# Designing a minibinder against a Tubby C-terminal domain-containing protein

Target sequence: MEFGYFKKPVMKKTTKCIPVFNNEDIKIGLIQRFYKNKAERIFDHILDEFFVNVEVMDANSNTIVKATENISLKSMYRSSWIIDCKDKGRLVLEDRTKIKTNPMMKLIINNDIYYLKKDFADKRVRLEDSNQIIAEITYDKILPPATVSIEKKHSDLSVHLIACLYYIFMLRE

Starting minibinder: DDDDDDDDAAKRILFKMIVLSNLDDIAKQIIYDLGFDDGGGNDDAKEFLSQVDEMKPILFLRILQDIYRYLNQ

The two are predicted to dock like this:
């Protein structure tokens, strides 16, 4: 079982790097929202929630997960992200929410399908494969300051990737 | 409550359309307000305008996406 945690950002639009720690309080990485350029940043503030991009770095500040929002005619029906993951290659994350109180995203890795979802009135977010829950993400307080905790149960998916998925999920909620 | 949410979505779409329709003028005002006007600022202003031009089709697609989802909710 593997564990990660980071402080939940108070402001959604922050681009400050947030350290990610393991259960021994050792920094294992950094996570941040980013914009491709100054125009995207400025117009995101003007238009509110125009771009959601997230990257995660390892302990040496090397980017190992980079998620960019895919805005195209093919993504007209659903929000999606292209995720470049160092150990898994190129992944696709899609917003498949049917009911706003039960948000759900679908992650596709080659032929493997995973779901990241939250039930109404349950603060836990679950990452599931076809068989079982492989990670749970929760937070200690509703009001800031809050700490997000990631508990990985069964998977070769990294805590860094799971943190990236949750950060996108949180920003789009 | 649901009516308020629908009104907010329509207002956001309208605002994005207004921004797109005036994008060049808004970009020029931002350049003026942020002071992209010194010797180094000329290159910064040109780079900013190039980034805004690249963003136009993406903003248009996002507006279409928002309209599509609004009409199909």
């Amino acid at each position: 079982m593997e564990f990660g945690y980071f402080k939940k950002p108070v402001m959604k639009k922050t681009t400050k790097c947030i350290p990610v720690f393991n259960n021994e309080d050792i920094k294992i990485g950094l996570i941040q929202r980013f914009y491709k350029n100054k125009a995207e940043r400025i117009f995101d503030h003007i238009l509110d929630e125009f771009f959601v991009n997230v990257e995660v770095m390892d302990a040496n500040s090397n980017t190992i997960v980079k998620a960019t929002e895919n805005i195209s005619l093919k993504s007209m029906y659903r929000s999606s992200w292209i995720i470049d993951c160092k150990d898994k290659g190129r992944l696709v994350l899609e917003d498949r929410t049917k009911i706003k109180t039960n948000p759900m995203m679908k992650l596709i890795i080659n032929n493997d399908i995973y779901y990241l979802k939250k039930d109404f009135a349950d603060k836990r977010v679950r990452l599931e494969d076809s068989n079982q829950i492989i990670a749970e993400i929760t937070y200690d307080k509703i009001l800031p300051p809050a700490t997000v905790s990631i508990e990985k149960k069964h998977s070769d998916l990294s805590v860094h990737l799971i943190a990236c998925l949750y950060y996108i999920f949180m920003l789009r909620e | 409550d649901d009516d308020d949410d629908d009104d907010d979505a329509a207002k956001r779409i309208l605002f994005k359309m207004i921004v797109l329709s005036n994008l060049d003028d808004i970009a020029k005002q931002i350049i003026y307000d942020l002071g992209f006007d010194d010797g180094g600022g000329n290159d910064d202003a040109k780079e900013f305008l190039s980034q805004v031009d690249e963003m136009k089709p993406i903003l248009f697609l996002r507006i279409l996406q928002d309209i599509y989802r609004y009409l199909n909710q």

All structures and binding outcomes here are computer predictions, not measurements.

## Around the target's Phe43

The first step changes binder Leu23, which lies in helix 1 against target Phe43, to Trp. Predicted binding is about the same, so the starting design remains the running best. Trp23 still meets Phe43, and binder Val52 joins it, but binder Val19 and Ile26 lose touch. The larger ring may simply displace its neighbors.

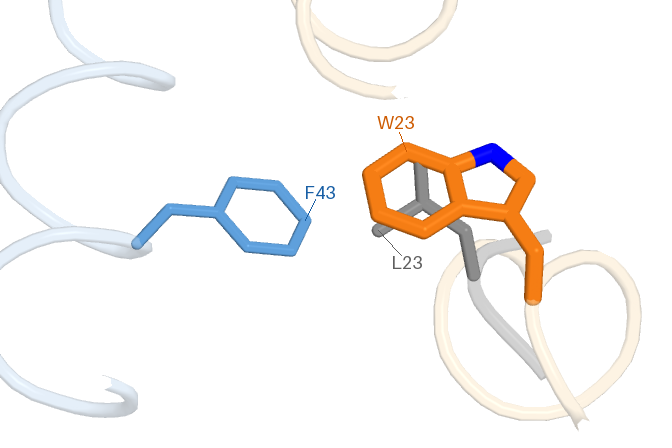
Leu23 to Trp beside target Phe43, with the old side chain gray, the new one orange and target residues blue. These views use one predicted model apiece and draw its polar contacts as dashes; the text goes by what most predictions agree on, which may be fewer bonds.

In helix 2, binder Phe48 rests on target Ala39 and Ile42. Substituting Ile gives a much poorer predicted binder, and Phe stays. Ile48 touches target Lys38 instead, while binder Ile26 and Ile30 come away from target Phe43. A short, branched side chain probably cannot cover the surface that the ring did.

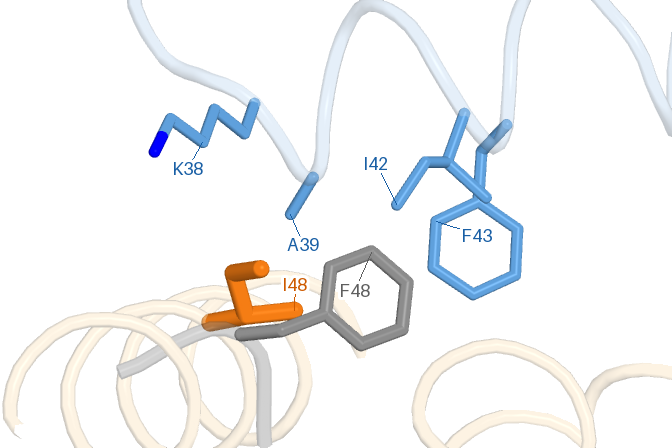
Phe48 to Ile, with target Lys38, Ala39, Ile42 and Phe43.

Binder Val19, in helix 1, contacts target Phe43 and Leu47. With Val19 to Leu, the design is a poorer predicted binder and is set aside. Leu keeps both partners. Binder Arg69 loses a hydrogen bond to the target's Arg78 backbone, but that alone is a weak clue, and the contacts leave the decline unexplained.

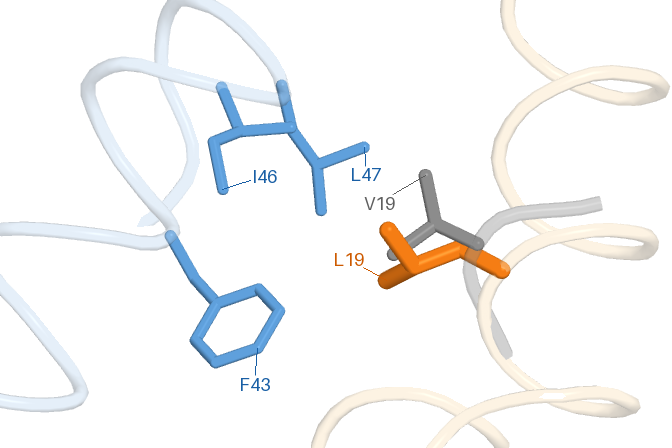
Val19 to Leu, with target Phe43, Ile46 and Leu47.

The next step is Leu34 to Ile, at a helix 1 position that only grazes target Ile42. Predicted binding hardly moves, and the running best stands. Ile34 is just as marginal a contact, so its shape probably matters little. The binder's Arg69 bond to target Arg78 disappears here too, without evident cost.

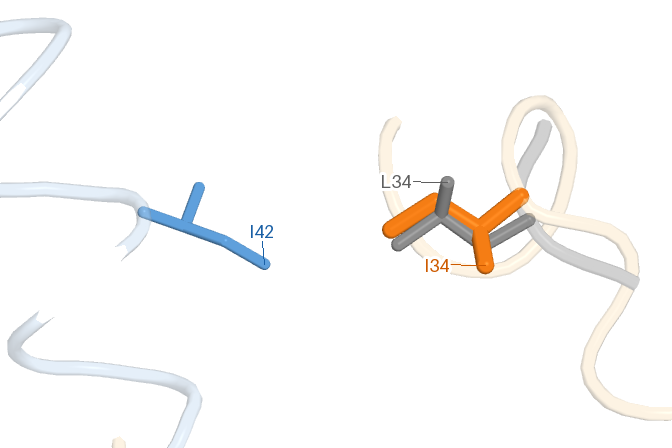
Leu34 to Ile, near target Ile42.

## Helix 2 and the target's loops

Binder Leu59 nestles against target Leu47 and Phe50. Leu59 to His produces a much poorer predicted binder and is dropped. No reliable bound arrangement emerges, so there are no new contacts to read. A polar ring plausibly suits this greasy patch badly.

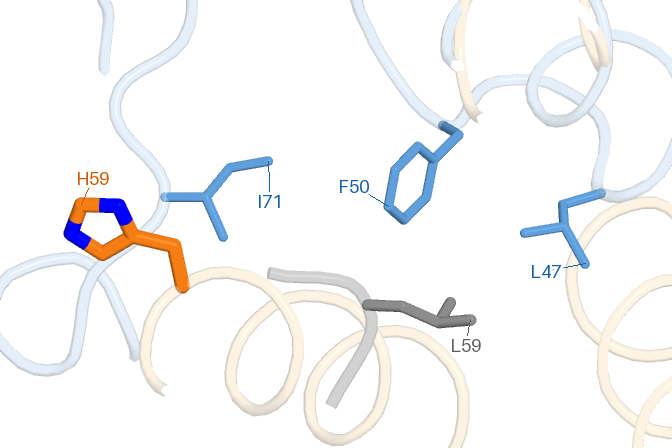
Leu59 to His, overlaid on the earlier design's pose, with target Leu47, Phe50 and Ile71.

One step combines Phe15 to Leu, Phe48 to Leu and Arg62 to Met. Binder Phe15, in helix 1, covers target Ile46 and Leu47, and Phe48 covers Ala39 and Ile42. Binder Arg62 lies on target Phe50, hydrogen-bonds to its backbone and forms a salt bridge with Glu69. The combination is a poorer predicted binder and is not kept.

Leu15 retains only target Leu47, and Leu48 only Ala39. Met62 touches target Glu49, Phe51 and Ile71 but makes neither polar bond. Smaller side chains and the missing charge could both contribute, though the blame cannot be divided.

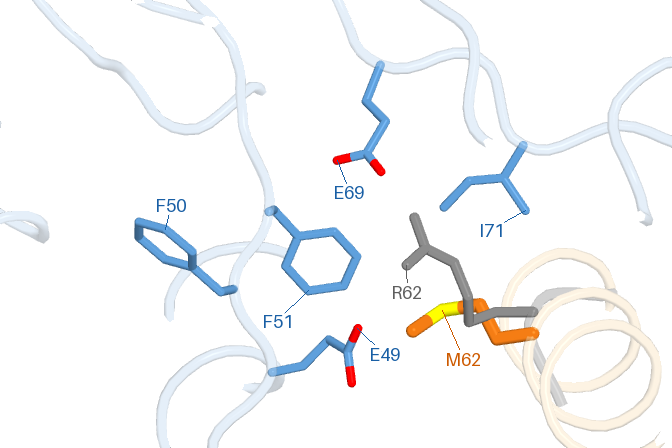
Arg62 to Met, with target Glu49, Phe50, Phe51, Glu69 and Ile71.

Binder Leu64 leans on target Met76. Shortening it to Val makes no appreciable difference to predicted binding, so Leu remains. Val64 still reaches Met76, suggesting that a smaller nonpolar group is enough.

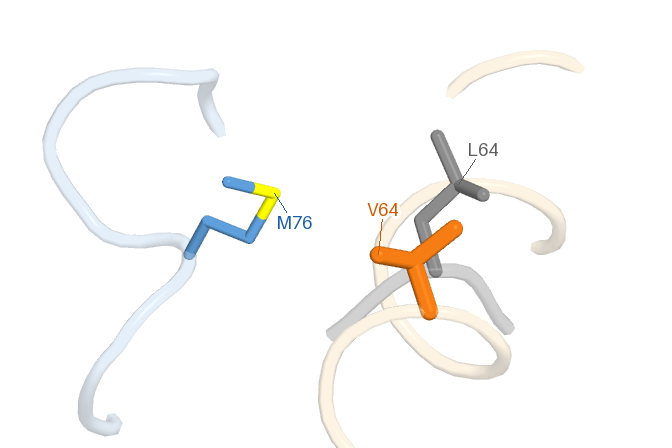
Leu64 to Val, beside target Met76.

Another step substitutes Arg for binder Leu59, the partner of target Leu47 and Phe50. The result is a much poorer predicted binder, also discarded. As with His, the complex has no trustworthy pose. Together, the two variants suggest that this site needs a nonpolar side chain, probably because polar groups give up water here without finding a partner.

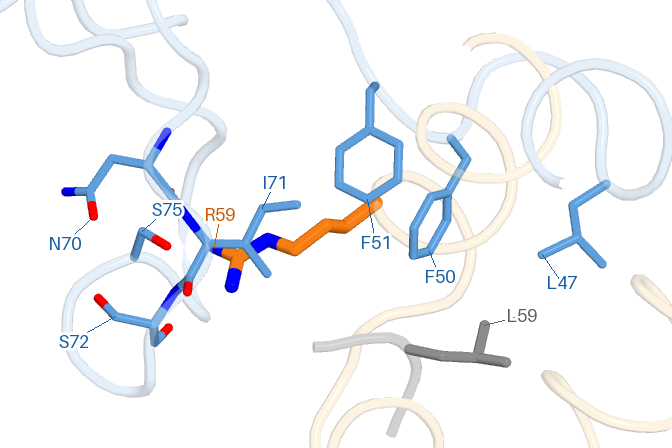
Leu59 to Arg, overlaid on the earlier design's pose, with target residues including Leu47, Phe50, Phe51 and Ile71.

Binder Leu61 lies along target Ile71, Ser72 and Leu73. Leu61 to Tyr is neither a better nor a poorer predicted binder, leaving the running best unchanged. Tyr61 meets the same residues, so this loop appears to have room for a ring without rewarding it.

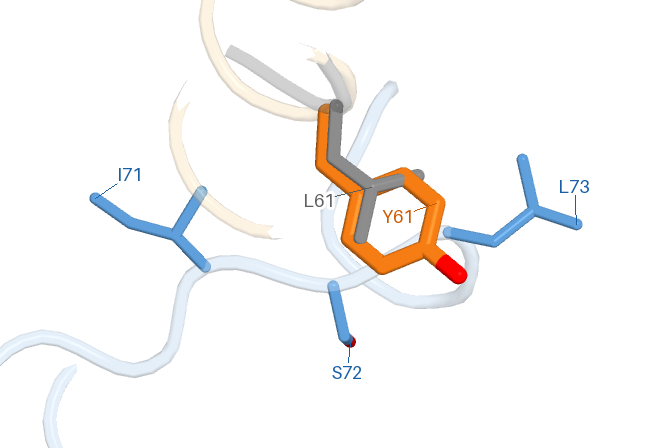
Leu61 to Tyr, with target Ile71, Ser72 and Leu73.

## Along helix 1

Phe15 to Tyr adds a hydroxyl to the binder ring that contacts target Ile46 and Leu47. Predicted binding stays level, and Phe is retained. Tyr15 keeps Leu47 but trades packing against Ile46 for a hydrogen bond to its backbone, apparently an even exchange.

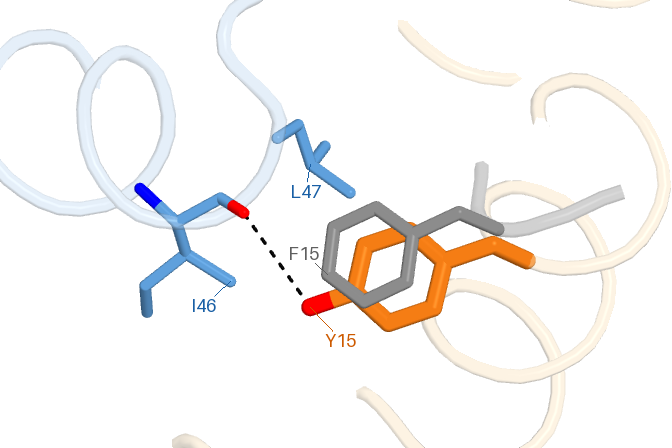
Phe15 to Tyr, with target Ile46 and Leu47.

Binder Leu34, with its glancing contact to target Ile42, now becomes Lys. This is a comparable predicted binder and does not replace the running best. Lys34 settles against Ile42, perhaps using its hydrocarbon stem while its charge stays in water. Tolerance of both Ile and Lys suggests an undemanding edge position.

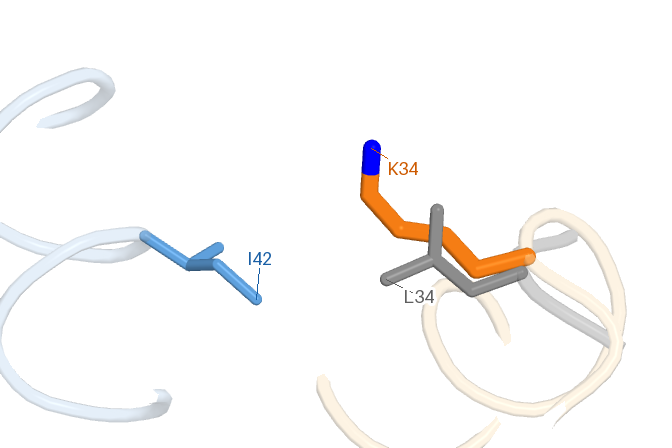
Leu34 to Lys, beside target Ile42.

Binder Ile26 sits against target Phe43. Changing it to Glu yields a much poorer predicted binder, so Ile stays. Glu26 finds no stable partner on the target, the binder shifts, and its Val19 and Ile30 also leave Phe43. The charge likely disrupts the nonpolar cluster around that ring.

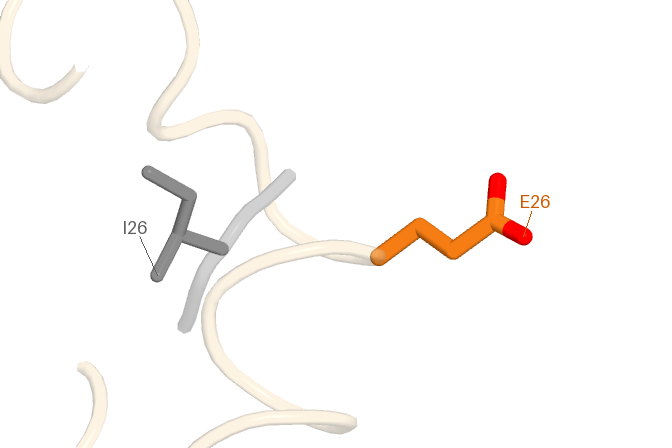
Ile26 to Glu, with the old binder overlaid on the new pose and no target residue near enough to draw.

## The middle and far end of helix 2

Binder Gln65 touches target Met76 and hydrogen-bonds to the Ser75 backbone. Gln65 to Arg is a better predicted binder and becomes the running best. Arg65 gives up that hydrogen bond, keeps Met76 and forms a salt bridge with target Glu49, as binder Lys16 now does too. Binder Met55 moves from target Phe43 and Phe51 to Ala39 and Glu40. The added charge pairing probably outweighs repulsion from nearby target Arg172.

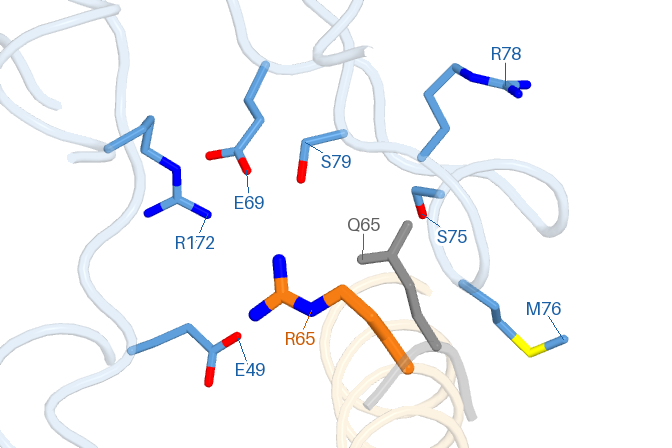
Gln65 to Arg, with target residues including Glu49, Ser75, Met76 and Arg172.

On this background comes Ile63 to Leu, at a binder position with no persistent target contact. The variant is a better predicted binder and is carried forward. Leu63 makes no steady contact either. Elsewhere, binder Met55 regains target Phe51 and Leu59 reaches Phe43, while binder Val19 and Ile30 leave Phe43 and Leu64 leaves Met76. These mixed changes do not explain the gain, though Leu favors helices more than Ile does and may help the binder hold its shape.

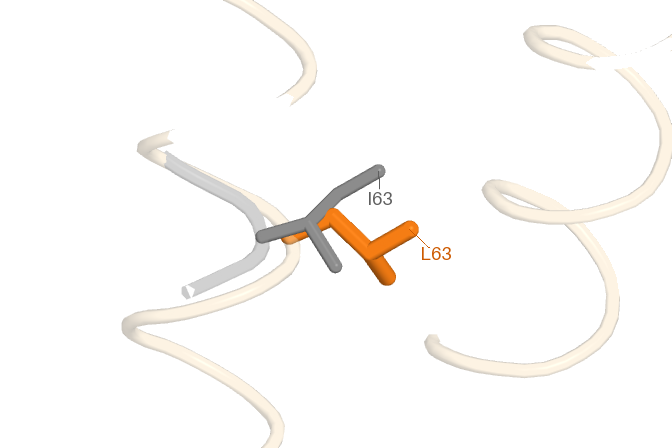
Ile63 to Leu, with no target residue near enough to draw.

Asp8 to Ser, Met55 to Leu and Tyr68 to His then enter together. Binder Asp8, in helix 1, has no lasting target contact, Met55 touches target Ala39, Glu40 and Phe51, and Tyr68 touches target Met76. Their joint replacement makes a better predicted binder, and all three are kept.

Ser8 stays clear of the target, Leu55 exchanges Phe51 for Phe43, and His68 rests on target Tyr77. Binder Ile30 returns to Phe43, while Leu59 leaves it for target Glu49 and Phe51. Improved packing around Phe43 is a possible reason, but no single substitution can take the credit.

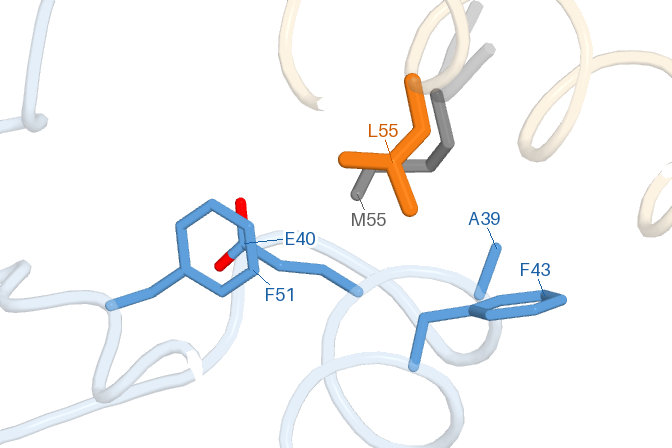
Met55 to Leu, with target Ala39, Glu40, Phe43 and Phe51.

## The complete interface

The overall best design carries Asp8 to Ser, Met55 to Leu, Ile63 to Leu, Gln65 to Arg and Tyr68 to His. It is a much better predicted binder than the start, with a confidently modelled interface.

Final sequence: DDDDDDDSAAKRILFKMIVLSNLDDIAKQIIYDLGFDDGGGNDDAKEFLSQVDELKPILFLRLLRDIHRYLNQ

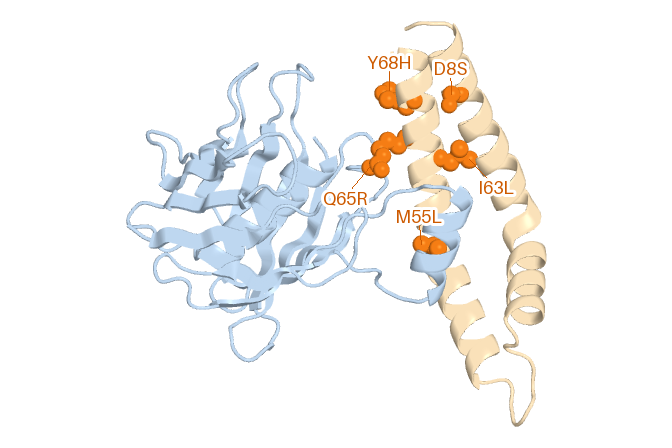
The final complex, with the target pale blue, the binder pale orange and side chains that differ from the start as orange spheres.

The predictions favor a nonpolar face against target Ile42, Phe43, Ile46 and Leu47. The binder supplies it with a ring at 15, Val at 19, hydrophobic residues at 23, 26, 30 and 55, Phe at 48 and Leu at 59. Nonpolar side chains at binder 61 and 64 cover target Ile71, Leu73 and Met76, with some freedom in size, while position 34 is permissive.

Beside this face, the modelled complex favors long, positive side chains. Binder Lys16 pairs with target Glu49, and binder Arg62 with both Glu49 and Glu69. Binder Arg65 ends up against target Ile71, Met76 and Tyr77 without its earlier salt bridge, so its value may include packing. Leu is preferred to Ile at 63, despite lying outside the interface.

The predictions argue against Leu at binder position 19 and, most strongly, against replacing the ring at 48 with Ile, putting a negative charge at 26, or putting a polar or charged side chain at 59.